A three-helix minibinder against a bacterial CheW-like domain

The target is a CheW-like domain-containing protein from Bacteria.

Target sequence: MEASLSLRCLLITVQGGQIILPNSLVAEVLPFAPPLQIEMAPHWVTGAMLWRNLTTPLVSLGRLIFRVKAEADLNSRIIIVNTLGADSKLPYFGILGTSAPRPLNLRHQDIQMDQDVAASESHRPGVLGWALYQDQSVIIPDMEAIEAVLQPLLRRS

Starting binder sequence: MERRRRRLERFLEYRILLKWFKGEVIDARELFNIAKEESKDEDFTDEEIAEALRRALARRRRRR

This is the structural model for those sequences.
């Protein structure tokens, strides 16, 4: 049973690298629009936008994970994702992507820990794991850690 | 109820991805217990949790 199981995933390219998430977490992909500022937010929380009448925070994983200063441009996308937590006040957040996500079907044997990166980069904020997919390094983001930062920011408004 | 069940399905798929990343075998009983703990403050029956798990695992194949 395990060997025949596959999981639909999306590769999301951000400035500095790639992340992987199950396809079901992605609610919508939007063209970039400048977000409204959130006072006293960390630099990697680039702001908020109104999406389907919900104040939806936007994050730059490039800033958080890869520590780059790159900004959005006309090719940028906002990838709206469902949160994993049960907090009804934070049902979604947006990830700043450099392009449209790429679909893939992931099998157990297609992904494994990137031993070289894990030995040298294992404790980056926002990262649950550095994985290897078809010889490419991809990140499994720490969704719970990201959500924990975003939750109190929405309460202040 | 459907929104909460879909959340649990997404949570389970994320956990499957993590298990594969770690090189671990998918254990349906373990995933059920993880889902039960994650949803303990929500009004889910064991049958509803099992259905969410079945749905998360069923996305694996479409061969008949």
């Amino acid at each position: 049973m395990e060997a025949s199981l596959s999981l639909r995933c999306l590769l999301i390219t951000v400035q500095g690298g790639q992340i992987i998430l199950p396809n079901s977490l992605v609610a919508e992909v939007l063209p970039f629009a400048p977000p409204l500022q959130i006072e006293m937010a960390p630099h990697w929380v680039t702001g908020a936008m109104l999406w389907r009448n919900l104040t939806t925070p936007l994050v730059s994983l490039g800033r958080l994970i890869f520590r780059v200063k790159a900004e959005a441009d006309l090719n940028s996308r906002i990838i709206i994702v469902n949160t994993l937590g049960a907090d009804s006040k934070l049902p979604y957040f947006g990830i700043l992507g450099t392009s449209a996500p790429r679909p893939l079907n992931l099998r157990h044997q297609d992904i494994q820990m990137d031993q070289d990166v894990a030995a040298s980069e294992s404790h980056r904020p926002g990262v649950l794991g550095w994985a290897l997919y078809q010889d490419q390094s991809v990140i499994i983001p720490d969704m719970e850690a990201i959500e924990a930062v975003l939750q109190p920011l929405l309460r202040r408004s | 109820m459907e929104r909460r069940r879909r959340r649990l399905e997404r949570f389970l798929e994320y956990r499957i991805l993590l298990k594969w990343f770690k090189g671990e075998v998918i254990d349906a009983r373990e995933l059920f217990n993880i889902a039960k703990e994650e949803s303990k403050d929500e009004d889910f029956t064991d049958e509803e949790i099992a259905e969410a798990l079945r749905r998360a695992l069923a996305r694996r194949r479409r061969r008949r």

Every structure described below is a computed model, and every effect on binding is likewise a computational prediction, not a measurement.

The short version for E13A, Y14N and V25A, made together in the starting binder: likely worse binding. The starting binder therefore remains the working design. Glu13, on helix 1, rests against the target's Leu7 and Pro22 and hydrogen-bonds with its Ser24; Ala13 keeps only Pro22. Tyr14, next to it, touches the target's Leu21, Leu84, Leu128 and Met143, and its side chain hydrogen-bonds to the backbone of Pro141 and Met143. Asn14 retains Leu84 alone. Val25, in a loop, grazes the target's Glu2, whereas Ala25 grazes His108. A likely contributor is the polar Asn14 among mostly nonpolar target residues, although the three replacements are not separated.

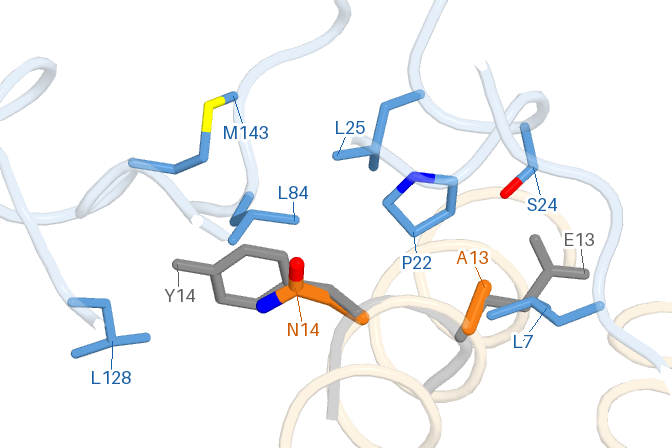
Close-up of Y14N and E13A, with the old side chains in gray, the new ones in orange and the target's residues, including Leu7, Pro22, Ser24, Leu84 and Met143, in blue. Here and below, any dashes link polar atoms that lie close in one sampled model; some don't hold up in repeat predictions, and the text doesn't count them.

It is E13N, E38I and R61E whose consequences for binding are reported next: binding is predicted to worsen, and the working design stands. Asn13 reproduces every contact of Glu13, with the target's Leu7, Pro22 and Ser24. Glu38, on helix 2, lies near the target's Glu144, a residue of like charge; Ile38 has no steady contact. Arg61, on helix 3, only brushes the target's Met1, and Glu61 loses even that. Elsewhere, the binder's Phe11 and Tyr14 gain contacts, while Arg60 loses a backbone-to-backbone hydrogen bond with the target's Ser6. These contacts do not clearly explain the decline.

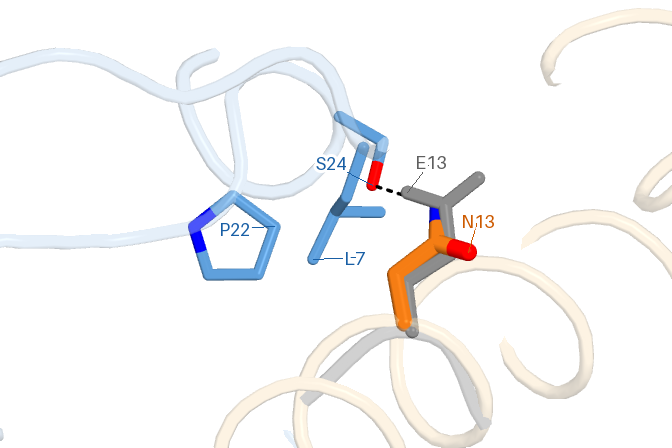
Close-up of E13N beside the target's Leu7, Pro22 and Ser24.

In comparison to the working design, the binder carrying W20L, F21Y and R63N shows a predicted gain in affinity for the target, and it becomes the new working design. Trp20, on helix 1, spans the target's Leu5, Ser6, Leu7, Leu106, Arg107 and His108 and hydrogen-bonds with Glu2. Leu20 keeps only Leu7, Leu106 and His108. Tyr21, also on helix 1, retains Phe21's contacts with the target's Met113, Gly129, Trp130, Ala131 and Ile140, and its side chain adds a hydrogen bond to the backbone of Trp130. Position 63, on helix 3, has no steady contact in either form. The added hydrogen bond is a plausible source of the gain, but no variant here isolates it from W20L.

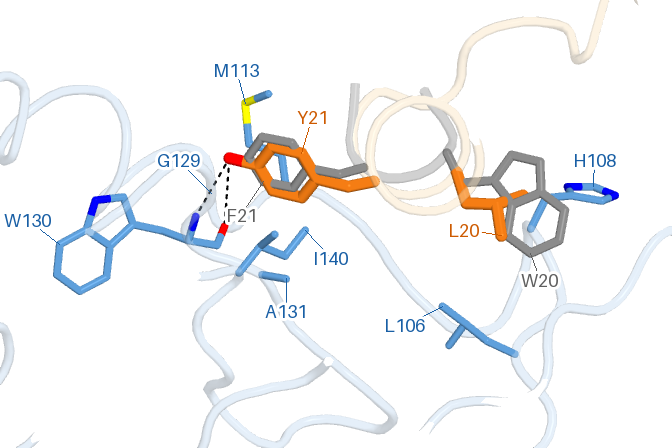
Close-up of F21Y and W20L among the target's Leu106, His108, Met113, Gly129, Trp130, Ala131 and Ile140.

With R7K, F11K and L17K, all on helix 1, the association of this binder with the target seems to deteriorate badly, by prediction, and the working design is retained. Arg7 hydrogen-bonds through its side chain to the backbone of the target's Leu84 and lies against Gly85 and Ala86. Phe11 brushes Leu84 and Glu144, and Leu17 sits against Ile20, Pro22 and Ile140. For the triple lysine variant, the model finds no dependable placement on the target, so no new contacts can be described. A charged lysine at position 17, facing nonpolar target residues, is probably unfavorable, but its share cannot be separated from the others.

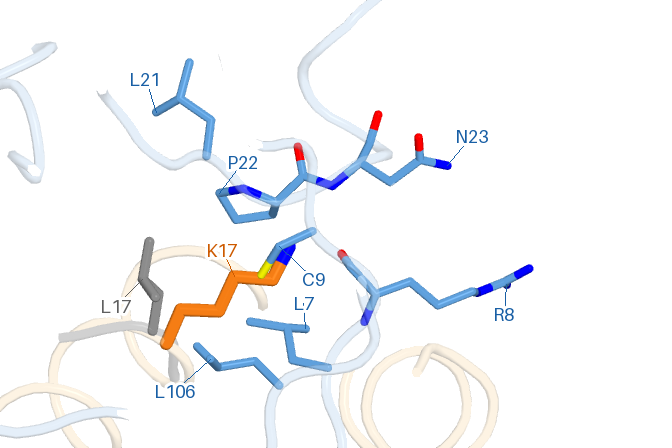
Close-up of L17K, with the variant laid onto the earlier design's pose, near the target's Leu7, Arg8, Cys9, Leu21, Pro22, Asn23 and Leu106.

Within the binder, the combined E13D, K19M and K22R change is not predicted to alter its affinity for the target, and the working design stays in place. Asp13 keeps the contacts of Glu13 with the target's Leu7 and Pro22 and the hydrogen bond with Ser24. Position 19, on the same helix, has no steady contact before or after, and at position 22 both lysine and arginine merely skim the target's Met113. The binder's Ile26 loses its contact with the target's Leu5, without apparent cost. The result is what one would expect if conserving charge at positions 13 and 22 preserves their roles.

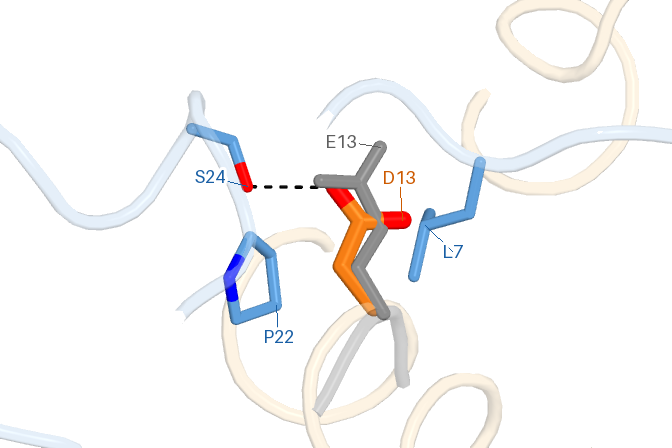
Close-up of E13D beside the target's Leu7, Pro22 and Ser24.

The variant with R7L, E38M and E42I is predicted to leave this binder less able to bind the target, and the working design is unchanged. At position 7, on helix 1, leucine touches the target's Leu84 and Ala86 but gives up arginine's hydrogen bond to the backbone of Leu84. Met38, on helix 2, skims Leu84 and no longer places a negative charge near the target's Glu144. Ile42, in a loop, makes a firmer contact with Ala86 than Glu42 does. The nonpolar Leu7 cannot supply the lost hydrogen bond, which may outweigh the added nonpolar contact, though the replacements come as a set.

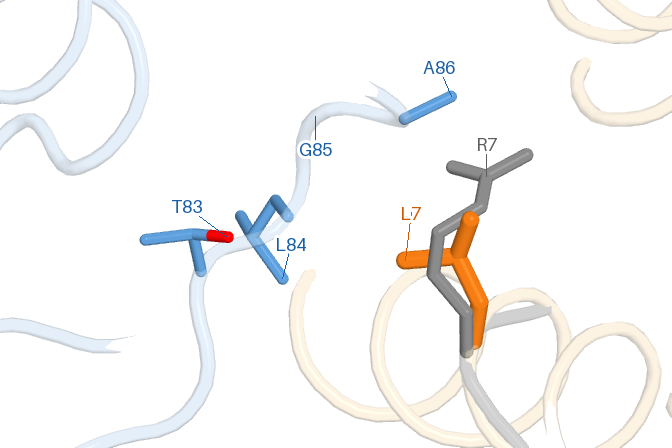
Close-up of R7L beside the target's Thr83, Leu84, Gly85 and Ala86.

The short version for Y14I, L20K and R59A: likely much worse binding, so the working design is kept. Tyr14, on helix 1, has the contacts with the target's Leu21, Leu84, Leu128 and Met143 and the two hydrogen bonds already described. Leu20, further along that helix, touches Leu7, Leu106 and His108, while Arg59, on helix 3, grazes Leu5, Ser6 and Arg8. The model does not settle on a way for the altered binder to sit against the target, so what replaces these contacts is unknown. Charged Lys20 near two target leucines is one probable liability; the set does not show which replacement matters most.

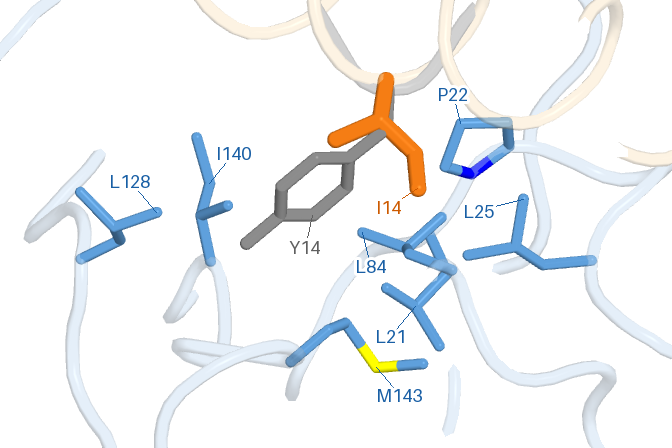
Close-up of Y14I, with the variant laid onto the earlier design's pose, near the target's Leu21, Pro22, Leu25, Leu84, Leu128, Ile140 and Met143.

For L20D, E38I and R60E, the consequence for binding is a predicted worsening, and the working design carries on. Asp20, on helix 1, retains the target's His108 but loses Leu7 and Leu106. Ile38, on helix 2, has no steady contact in place of Glu38's position near the target's Glu144. On helix 3, Arg60 only grazes Ser4 and Ser6, whereas Glu60 lies against the oppositely charged Arg8 of the target. The binder's Arg7 also loses Gly85. A negative charge at position 20 probably suits the neighboring leucines poorly, and the new pairing at position 60 does not rescue the set.

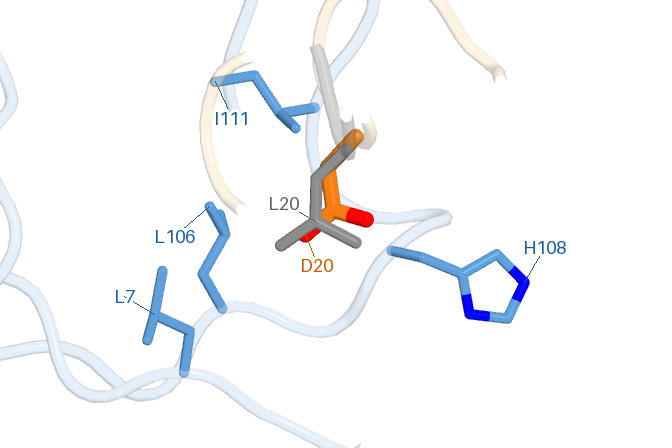
Close-up of L20D near the target's Leu7, Leu106, His108 and Ile111.

In comparison to the working design, the binder carrying R4K, I34L and R59K shows no predicted change in affinity for the target and is not carried forward. Position 4, on helix 1, and position 34, on helix 2, lack steady target contacts in both forms. On helix 3, Arg59 brushes the target's Leu5, Ser6 and Arg8, and Lys59 gives up even these light touches. All three replacements conserve charge or nonpolar character at places that contribute little contact, which plausibly accounts for the result.

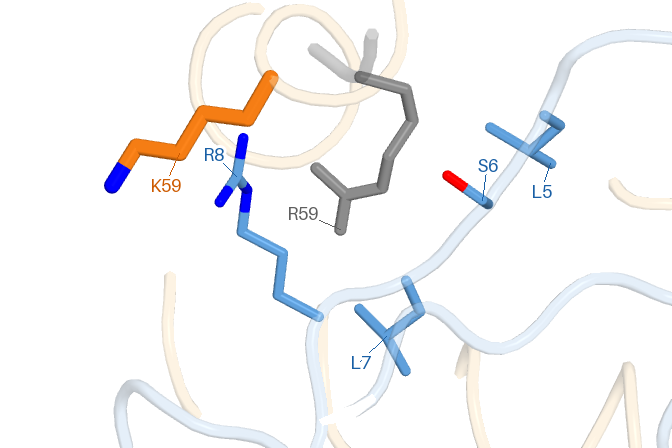
Close-up of R59K near the target's Leu5, Ser6, Leu7 and Arg8.

With R5K, E13D and R59K, the association of this binder with the target seems to hold, again by prediction, and the working design remains. Position 5, on helix 1, has no steady contact as arginine or lysine. Asp13 again keeps Glu13's contacts with the target's Leu7 and Pro22 and its hydrogen bond with Ser24. Lys59, on helix 3, trades the slight touches on Leu5, Ser6 and Arg8 for one on Ser24. As each replacement preserves the charge, little disturbance is expected.

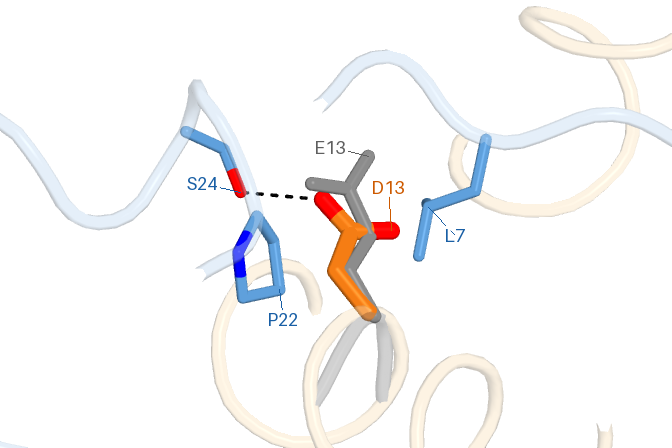
Close-up of E13D alongside the target's Leu7, Pro22 and Ser24.

Within the binder, the combined L20R, Y21F and R59Q change is predicted to decrease its affinity for the target, leaving the working design as it was. On helix 1, Arg20 hydrogen-bonds through its side chain to the backbone of the target's Leu106 and stays against His108, but loses Leu7. Phe21 gives up the side-chain hydrogen bond to the backbone of Trp130 and the contact with Met113, while reaching Ile20, Ile111, Val138 and Ile139. Gln59, on helix 3, now meets Leu7. The binder's Tyr14 gains Ile140, but Glu13 loses Leu7 and Ile26 loses Leu5. The missing tyrosine hydroxyl may contribute, since the wider nonpolar contact of Phe21 does not compensate for the set as a whole.

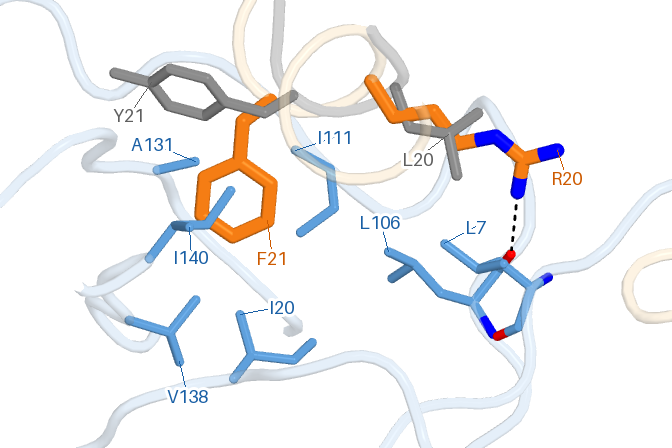
Close-up of Y21F and L20R near the target's Leu7, Ile20, Leu106, Ile111, Ala131, Val138 and Ile140.

The variant with Y21R, K22P and R59I is predicted to leave this binder less able to bind the target, and the working design persists. Tyr21, on helix 1, loses its contacts with the target's Met113, Gly129, Trp130, Ala131 and Ile140; Arg21 offers only a hydrogen bond from its own backbone to His108. Beside it, Pro22 rests on Ile111, where Lys22 merely skims Met113. Ile59, on helix 3, grazes Ser6. The binder's Tyr14, Leu20 and Ile26 gain contacts with Ile140, Ile111 and His108, respectively. Replacing an aromatic residue with a charged one in this largely nonpolar area is a likely part of the cost.

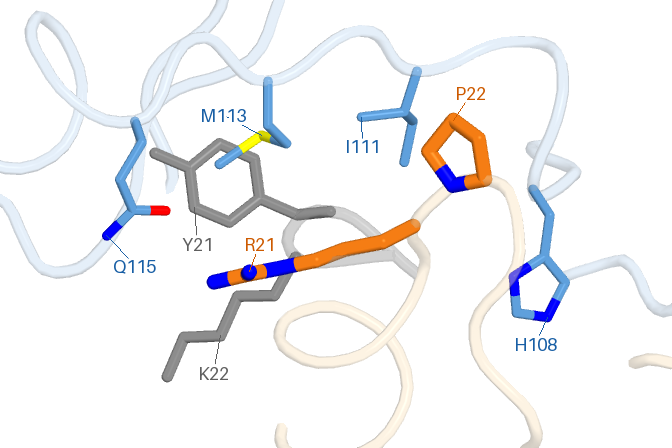
Close-up of Y21R and K22P, with the old binder laid onto the new pose, near the target's His108, Ile111, Met113 and Gln115.

The short version for E13V, Y14L and R59S: likely no change in binding, and the working design is retained. Val13, on helix 1, keeps the target's Pro22 but loses Leu7 and the hydrogen bond with Ser24. Leu14 also rests on Pro22, without Tyr14's wider contacts or its two hydrogen bonds. Ser59, on helix 3, only grazes Ser6, Leu7 and Arg8. Meanwhile the binder's Arg61 gains backbone hydrogen bonding with Ser6 and a contact with Arg8, while Arg10 loses Ser24 and Ile26 loses Leu5. The new helix 3 contacts may offset the losses, so neither Glu13 nor Tyr14 appears strictly indispensable.

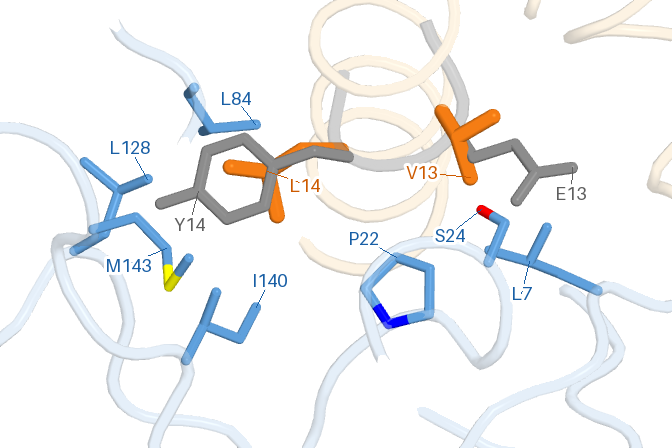
Close-up of Y14L and E13V near the target's Leu7, Pro22, Ser24, Leu84, Leu128, Ile140 and Met143.

For Y14I, I16Y and L17I, all on helix 1, the predicted consequence is worse binding, and the working design is not displaced. Ile14 touches the target's Pro22 and Leu25 in place of Tyr14's contacts and hydrogen bonds. Tyr16 lies against Leu7, which Ile16 only grazes together with Leu5. Ile17 keeps Pro22 and Ile140, loses Ile20 and gains Leu7 and Leu106. On helix 3, the binder's Arg61 and Asn63 gain hydrogen bonds with Ser6 and Ser4, while Arg10 and Ile26 lose Ser24 and Leu5. With gains and losses this mixed, the contacts do not settle the cause.

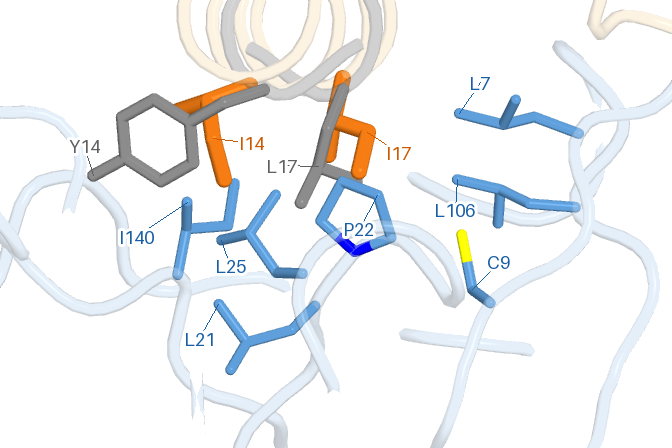
Close-up of Y14I and L17I near the target's Leu7, Cys9, Leu21, Pro22, Leu25, Leu106 and Ile140.

In comparison to the working design, the binder carrying L18I, K19F and R59S shows no change in predicted affinity for the target, and the working design stays. Ile18, on helix 1, keeps the target's Leu128 but loses Ile140. Position 19 has no steady contact as lysine or phenylalanine, and Ser59, on helix 3, makes only glancing contact with Ser6, Leu7 and Arg8. Isoleucine matches leucine in size and nonpolar character, which probably explains why position 18 tolerates it.

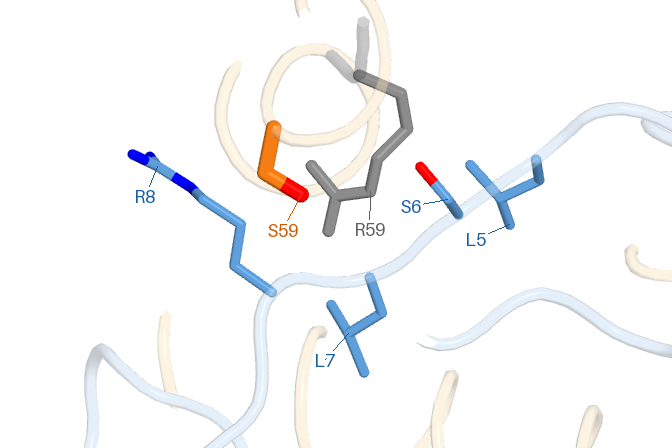
Close-up of R59S near the target's Leu5, Ser6, Leu7 and Arg8.

With E13S, L18I and L20A, again all on helix 1, the association of this binder with the target seems to deteriorate, as predicted, and the working design holds its place. Ser13 touches the target's Pro22 but loses Leu7 and the hydrogen bond with Ser24. Ile18 keeps Leu128 without Ile140, as before. Ala20 only skims His108 and Ile111, whereas Leu20 has proper contact with Leu7, Leu106 and His108. Alanine is probably too small to fill leucine's place, though E13S may also contribute.

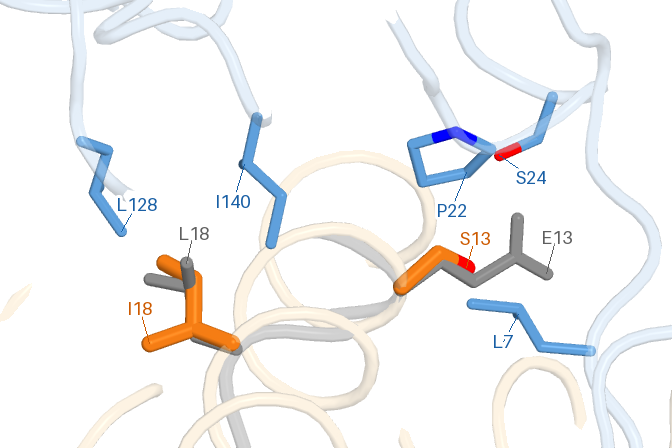
Close-up of E13S and L18I near the target's Leu7, Pro22, Ser24, Leu128 and Ile140.

Within the binder, the combined L18I, R60A and R64A change is predicted to increase its affinity for the target, and this variant becomes the working design. Ile18 once more keeps the target's Leu128 and gives up Ile140. On helix 3, Arg60 only grazes Ser4 and Ser6, while Ala60 rests against Leu5 and forms a backbone-to-backbone hydrogen bond with Ser6. Ala64, in the loop that follows, settles on Ser4 and Leu5, where Arg64 has no steady contact. The binder's Asn63 also gains Ser6. Small, uncharged alanines may let this end of the binder sit closer to the target; R60A and R64A are not tested apart.

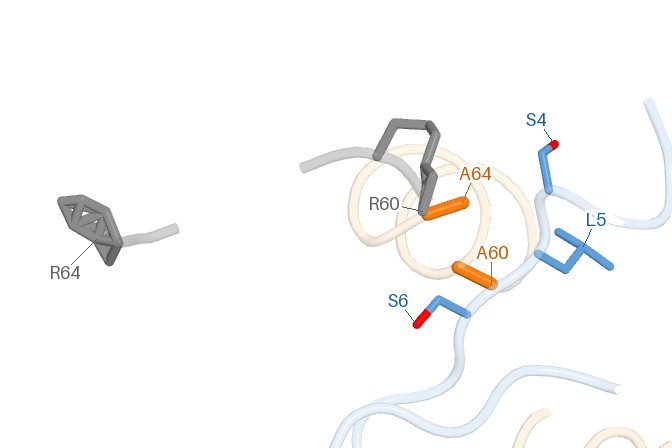
Close-up of R60A and R64A, with the old binder laid onto the new pose, near the target's Ser4, Leu5 and Ser6.

This is the best design overall, and it differs from the starting binder by L18I, W20L, F21Y, R60A, R63N and R64A.

Final binder sequence: MERRRRRLERFLEYRILIKLYKGEVIDARELFNIAKEESKDEDFTDEEIAEALRRALARARRNA

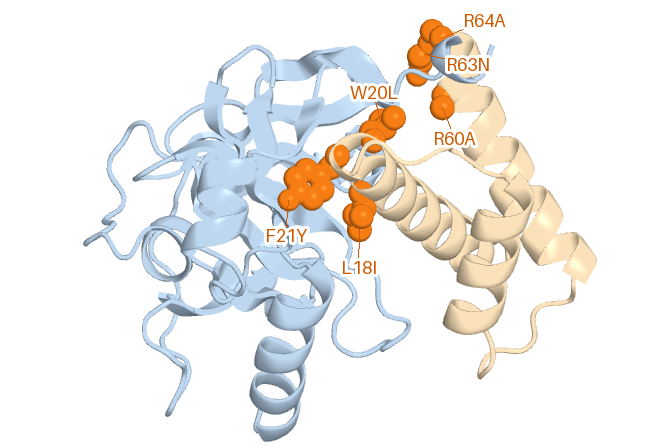
The whole final complex, with the target in pale blue, the binder in pale orange and the side chains that differ from the start as orange spheres.

Taken together, the predictions favor a binder whose first helix carries most of the interface. Position 21 favors tyrosine, which combines broad contact around the target's Met113, Trp130 and Ile140 with a hydrogen bond to the backbone of Trp130. Position 20 favors a nonpolar side chain of leucine's size: sets with lysine, aspartate, arginine or alanine there all fare worse. Positions 17 and 18 face nonpolar target residues; leucine is kept at 17, while isoleucine is acceptable at 18. Arginine at position 7 is favored for its hydrogen bond to the backbone of Leu84, although both sets that replace it contain other changes.

Positions 13 and 14 are more permissive. Aspartate stands in for Glu13 without predicted loss, and valine with leucine is tolerated at 13 and 14, whereas the sets containing Asn14 or Ile14 do worse. At the far end, the predictions favor small, uncharged residues at positions 60 and 64, near the target's Ser4, Leu5 and Ser6. Position 59 matters little, as lysine and serine both pass there. What to avoid, above all, is charge facing the target's nonpolar residues along helix 1. Removing Glu38 from the vicinity of the like-charged Glu144 brings no predicted benefit in any set that includes it, and contact gained in one place does not reliably repay contact lost in another. Because the replacements come in groups, these preferences remain inferences about positions, not isolated effects.